# A nanobody against an HPr domain from Oribacterium

A methionine stood out along one strand of the target, offering a nanobody both a greasy side chain to lean on and a backbone to pair with. The target was an HPr domain-containing protein from Oribacterium sp. oral taxon 078. All structures and changes in binding described here came from computation, not experiment.

Target sequence: MFSEKASGGTKMSTLNVMIPSAAGADDFVKKASGLPFDINLSAGSRVVDAKSILGILYLGVGKILQLTAASEELPYMKNTFSDYLV

Starting nanobody: EVQLVESGGGLVQPGGSLRLSCTTSTSLSSIDFVGWYRQAPGKQRELVASISRDGGTTYADSMKGRFTISRDNARNTVFLEMNNLTTEDTAVYYCNALIRVGPTEFWKYWGQGTQVTVSS

The two are predicted to dock like this:
């Protein structure tokens, strides 16, 4: 059942992404850093700021990560990170 | 709806320590992630540390092992221990909760924040 009312909360959506290399991580961070909203990457129980290069390298390149931001930003996320979507 | 209340902020001298608390209105076992963020004047809000339901933790690199996140399910409280504080740690600290509601969807709830000021 989807909740249409979220008093005090913000609906967040995730996308699966893969960053293929350290060079890709640098490009990914540049794109993320240009965004005016909070955006996170996660792998299992680990969550980092998608705007942090060291955080991304901590999660690891070459594997599927979850990219999370407010649901209203989903079209921007898909467009901005299209090269990394899986 | 989840309410979060931060406490433990205040004024501390450089080199000092503080312990922040984030108390949740629902059981911590029902929350997928709790994160601590901070926002200094004129800067973007940044993730400091997070802890998952199963106890997995992450930290921003700028913390250099000075900060420790932990949880106490019996008290519905997540802690952030901050040691060796510097003026660069001055910020409003916020906790938030992420709760999964679908395969690709979460709800995020924020606390109101607690001020940490590091100065002589």
């Amino acid at each position: 059942m989807f909740s249409e009312k979220a008093s005090g909360g913000t609906k967040m959506s995730t996308l699966n992404v893969m960053i293929p290399s350290a060079a890709g991580a640098d490009d990914f961070v540049k794109k993320a850093s240009g965004l005016p909203f909070d955006i996170n990457l996660s792998a299992g129980s680990r969550v980092v700021d998608a705007k942090s290069i060291l955080g991304i390298l901590y999660l690891g390149v070459g594997k599927i990560l979850q990219l999370t931001a407010a649901s209203e930003e989903l079209p921007y996320m898909k467009n901005t990170f299209s090269d990394y979507l899986v | 709806e989840v309410q979060l209340v931060e406490s433990g902020g205040g004024l501390v001298q450089p080199g000092g320590s503080l312990r922040l608390s984030c108390t949740t209105s629902t059981s911590l076992s029902s929350i997928d992630f709790v994160g601590w963020y901070r926002q200094a004047p004129g800067k973007q809000r940044e993730l400091v540390a997070s802890i998952s339901r199963d106890g997995g933790t992450t930290y921003a690199d700028s913390m250099k092992g000075r900060f420790t996140i932990s949880r106490d399910n019996a008290r519905n409280t997540v802690f952030l221990e901050m040691n060796n504080l510097t003026t660069e740690d001055t910020a409003v600290y916020y906790c938030n909760a992420l709760i999964r509601v679908g395969p690709t969807e979460f709800w995020k709830y924020w606390g109101q924040g607690t001020q940490v000021t590091v100065s002589s």

Residues are numbered sequentially along each chain, without an antibody numbering scheme. Initially, the nanobody's CDR3 ran alongside target T10 to T14, pairing backbone to backbone around that methionine, M12. CDR1 and CDR2 faced target S45 and V47, while the framework reached target D38, N40, V48 and L54. Every substitution was made in the nanobody, and each variant was compared with the baseline, the best design up to that point.

## The CDR3 strand and the neighboring loops

F106Y, in CDR3, left predicted affinity about the same. The phenylalanine had rested against target M12 and T14. Tyrosine kept the packing and backbone hydrogen bond with M12 but no longer lay against T14, suggesting that this contact mattered little. The starting design remained the baseline.

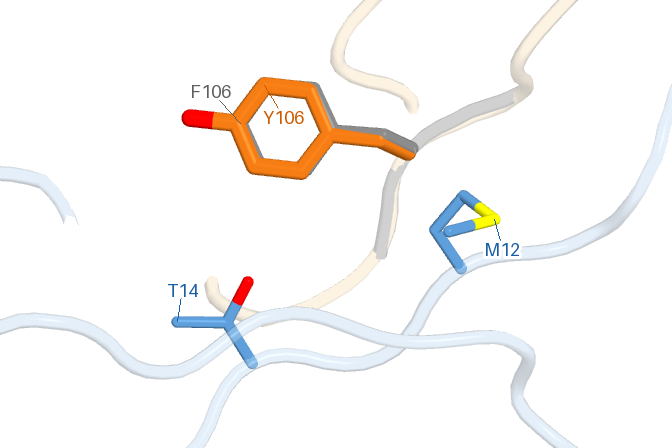
F106Y beside target M12 and T14, with the old side chain gray, the new one orange and target residues blue. Throughout, dashed lines are the polar contacts of just the one model drawn; a bond that most other predictions lack is treated as absent in the text.

F33L+D54Y was predicted to impair binding. In CDR1, F33 had covered target S45 and V47, while D54 in CDR2 only grazed S45. The variant could not be placed reliably on the target, so neither the lost ring at 33 nor the added bulk at 54 could be singled out.

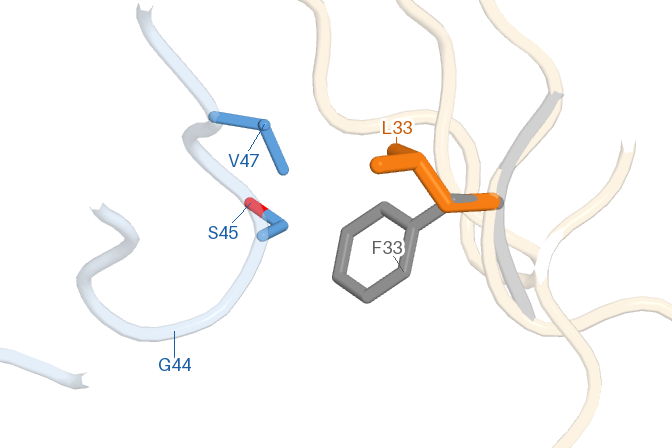
F33L overlaid on the baseline's pose, near target G44, S45 and V47.

S52Y+D54L+P103K came out behind in the prediction. CDR2 residue S52 had sat against target S45, with D54 at its fringe, and P103 in CDR3 had brushed target T14. No dependable binding mode emerged. Larger side chains may have crowded the S45 loop, though losing proline could also have loosened CDR3.

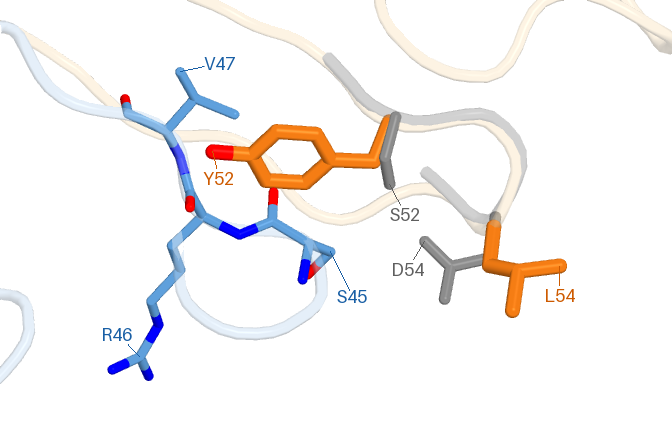
S52Y+D54L overlaid on the baseline's pose, near target S45, R46 and V47.

With F106G, predicted affinity rose sharply. Glycine gave up the packing on target M12 and T14 but preserved the backbone bond to M12. Nearby, nanobody R100 gained a hydrogen bond to target S42, and nanobody K108 one to target N40. Since tyrosine had behaved like phenylalanine, either ring probably kept CDR3 from settling against the target. This variant became the baseline.

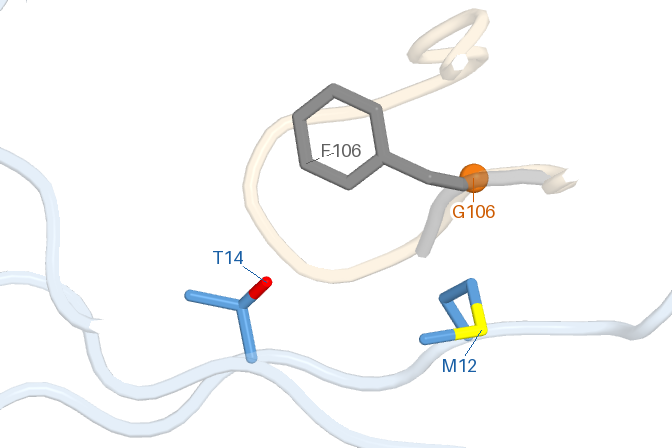
F106G next to target M12 and T14.

## Around target V47 and M12

F33S+D54T was predicted to diminish binding greatly. Nanobody S33 only skimmed target V47, where phenylalanine had covered both V47 and S45, and nanobody T54 stayed as peripheral to S45 as the aspartate had been. Lost packing was the visible change, but the removal of a charge could also have contributed.

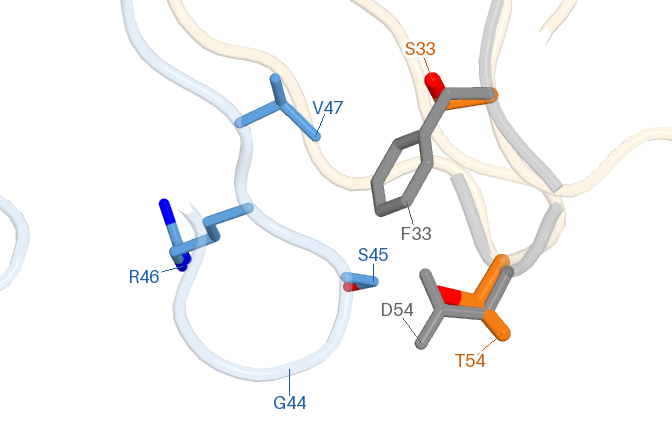
F33S+D54T beside target G44, S45, R46 and V47.

T58I+L98I finished far behind in the prediction. T58, in CDR2, had leaned on target R46 and hydrogen-bonded to the backbone of V47, while L98, in CDR3, had packed against target M12. The new arrangement was uncertain. Isoleucine lacks threonine's hydroxyl and branches closer to the backbone than leucine, so either site could have suffered.

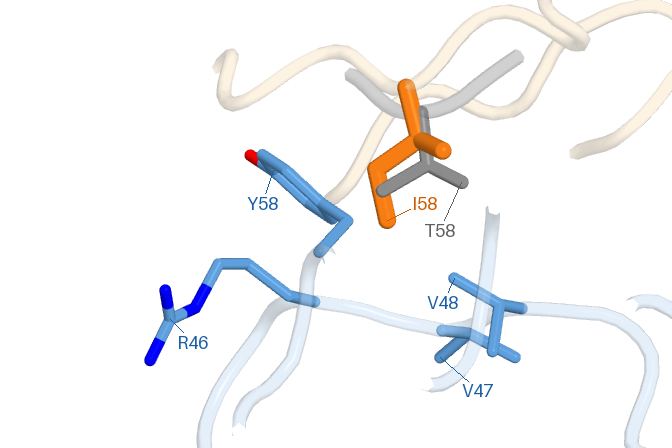
T58I among target R46, V47, V48 and Y58.

For S52Q+G106T+K108W, predicted affinity fell steeply. Nanobody S52 had contacted target S45, and G106 had paired with target M12. Nanobody K108 had paired with the backbone of target T10, lain against M12 and hydrogen-bonded to N40. All three replacements were larger, making crowding plausible, but the model offered no trustworthy complex to confirm it.

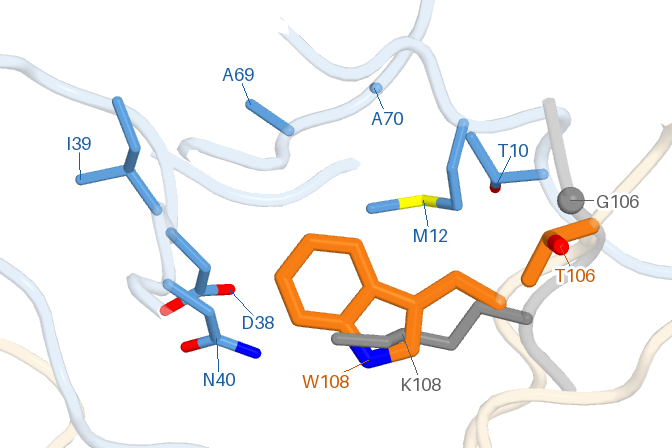
K108W+G106T with target T10, M12, D38 and N40.

F33L+T57L was predicted to impair binding severely. Nanobody L33 still packed on target V47 but lost S45, and framework Y37 gained contact with target D38. CDR2 position 57 had no lasting contact before or after. These modest shifts did not explain so large a drop.

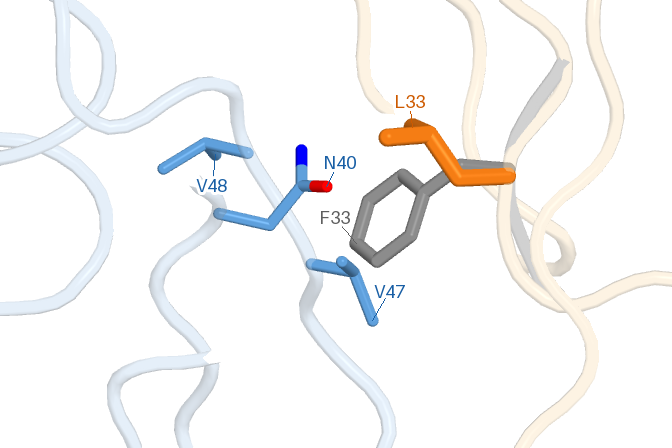
F33L near target N40, V47 and V48, with the old nanobody overlaid on the new pose.

S50Q alone put the design well behind in the prediction. This CDR2 serine had lain just within reach of target V47, and with glutamine the nanobody found no convincing position. The light contact may have concealed a space too tight for a longer side chain.

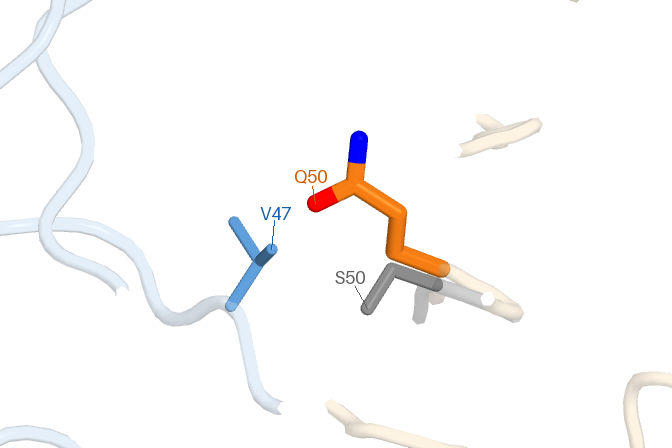
S50Q facing target V47.

Predicted affinity also dropped heavily with S50F+E105Y. A ring replaced the small serine beside target V47, and another replaced the CDR3 glutamate that had lain against target K11. The complex was too uncertain to read. Crowding at 50 and the loss of a negative charge beside lysine were both possible causes.

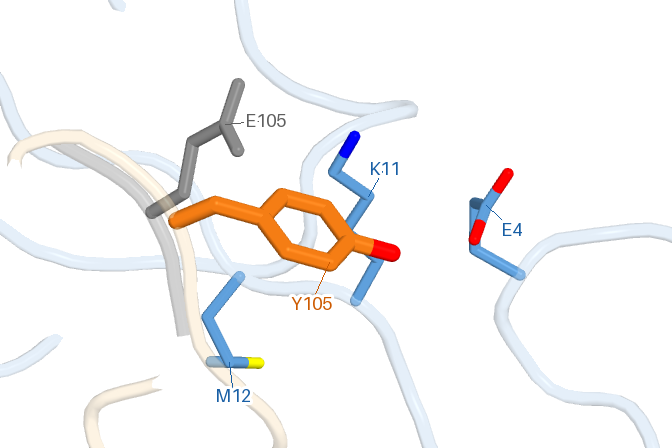
E105Y overlaid on the baseline's pose, near target E4, K11 and M12.

F33G+K108F was predicted to diminish binding markedly. It stripped away the side chain covering target S45 and V47 and put a rigid ring where a flexible lysine had reached target M12 and N40. Without a reliable structure, the two effects could not be separated. The baseline still carried only F106G.

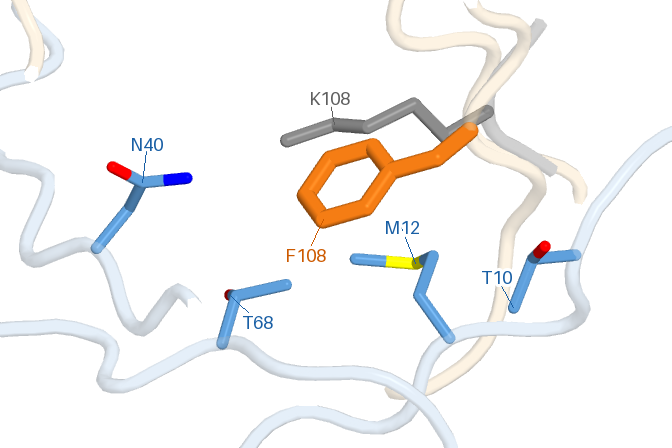
K108F among target T10, M12, N40 and T68.

## The R46 edge and the paired strands

G56E+G102T came out ahead in the prediction. In CDR2, G56 had hardly reached target S45, whereas glutamate packed against S45 and R46 and formed a salt bridge with the arginine. Nanobody D54 also gained a hydrogen bond to S45. CDR3 position 102 made no persistent contact either way. The charge pair was the likelier explanation, although it was not isolated, and both substitutions entered the baseline.

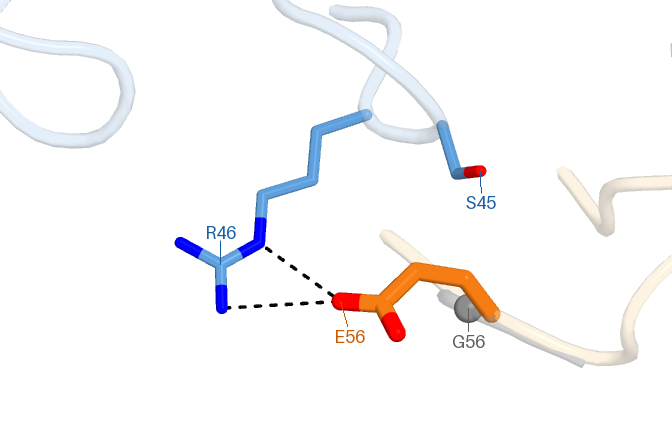
G56E beside target S45 and R46.

K108Y was predicted to impair binding. Tyrosine retained the backbone bond to target T10 and the packing on M12, but lost the hydrogen bond to N40. Nanobody R100 switched from target S42 to T14, and nanobody E1 picked up target G8. Meanwhile, nanobody F33 slipped off target S45, and E105 stopped packing on target K11. The ring apparently shifted the wider interface.

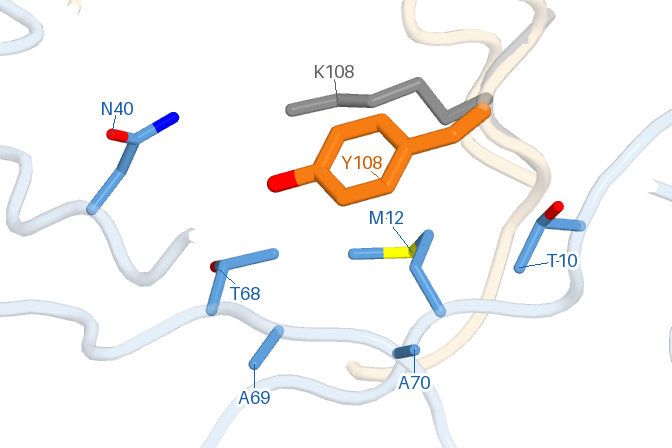
K108Y with target T10, M12, N40 and T68.

With S50T+E56L, predicted affinity fell a long way. Nanobody T50 remained marginal to target V47, while L56 lost the salt bridge to target R46 and only brushed S45. Framework Q44 also lost its bond to the backbone of target L35, and framework L47 let go of target V47 and D49. The disturbance thus spread beyond CDR2, though either substitution could have started it.

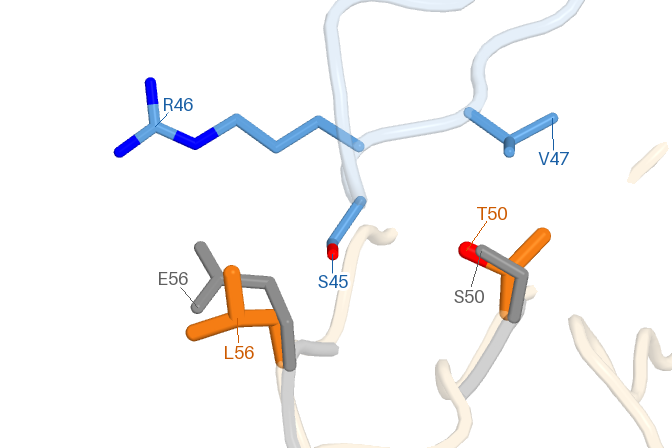
E56L+S50T facing target S45, R46 and V47.

E105P was predicted to weaken binding drastically. The glutamate had packed along target K11, in the middle of the paired stretch of CDR3, and no credible complex formed without it. Proline removes the charge and restricts the backbone, so it probably disrupted the pairing.

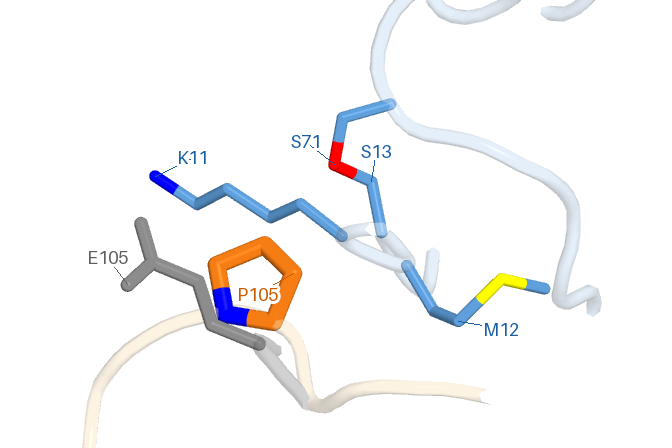
E105P overlaid on the baseline's pose, near target K11, M12, S13 and S71.

F33T+T104S+K108M was predicted to boost binding. Nanobody T33 only grazed target V47, but CDR2 engaged more closely, with S52 bonding to the backbone of target S45 and T58 packing on V47. In CDR3, S104 kept the backbone bond to target T14, and R100 again moved from target S42 to T14. Nanobody M108 held target T10 and M12 while giving up N40.

Methionine's flexible, nonpolar chain may have suited target M12 better than a ring did, but no single substitution could take the credit. Evidently neither the ring at 33 nor the bond from 108 to N40 was indispensable. All three substitutions joined the baseline.

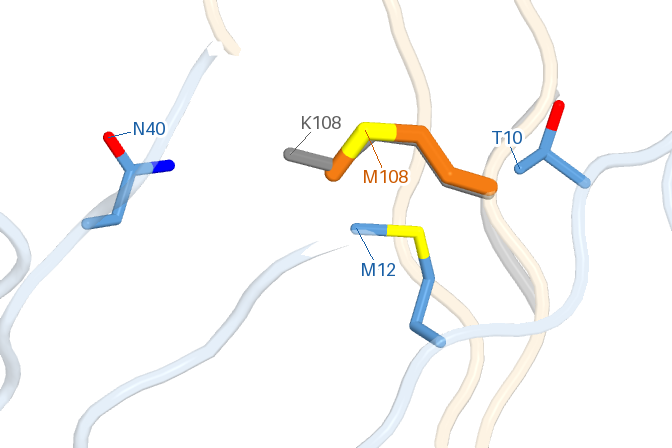
K108M beside target T10, M12 and N40.

E56L+T58S fell behind in the prediction. Leucine packed on target S45 and R46 but could not form a salt bridge. Nanobody S58 lost threonine's packing on target R46 and V47, along with its bond to the V47 backbone, and nanobody S52 lost its bond to target S45. Nonpolar contact seemingly could not replace this polar network, and the baseline stood.

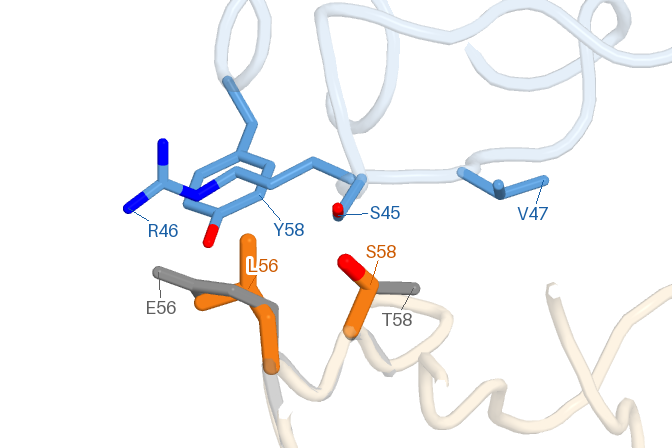
T58S+E56L near target S45, R46, V47 and Y58.

## What the target asks of a binder

The best design carried F33T+G56E+G102T+T104S+F106G+K108M. It was predicted to bind far better than the starting nanobody, with a confidently modelled interface.

Final nanobody: EVQLVESGGGLVQPGGSLRLSCTTSTSLSSIDTVGWYRQAPGKQRELVASISRDGETTYADSMKGRFTISRDNARNTVFLEMNNLTTEDTAVYYCNALIRVTPSEGWMYWGQGTQVTVSS

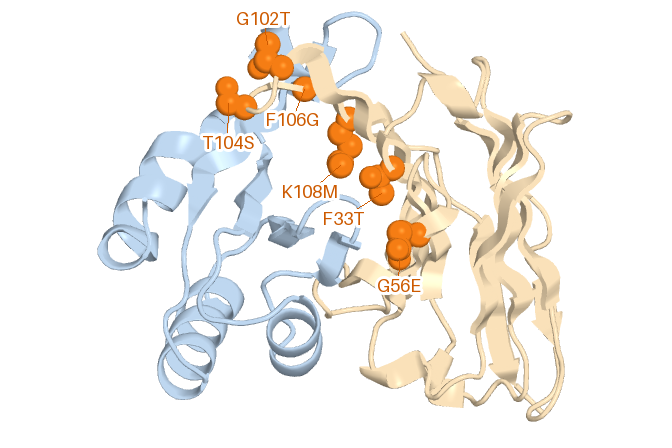
The final complex, with the target pale blue, the nanobody pale orange and side chains that differ from the start as orange spheres.

The predictions favored backbone pairing of CDR3 positions 104, 106 and 108 with target T14, M12 and T10. Glycine suited 106, and flexible methionine or lysine suited 108. Nanobody E105 complemented target K11, L98 rested on target M12, and W107 and Y109 covered target G8 to K11.

Opposite target S45 to V47, they favored small hydroxyl-bearing residues, with serine at 50 and 52 and threonine at 58, alongside acidic D54 and an E56 that paired with target R46. Much of this evidence came from combined substitutions. The unchanged framework added nanobody R45 against target D38, Y37 against target N40, and L47 along target V47 to D49.

The models argued against enlarging position 50, putting proline at 105 or placing a ring at 108 and, less directly, against trading CDR2's polar side chains for greasy ones.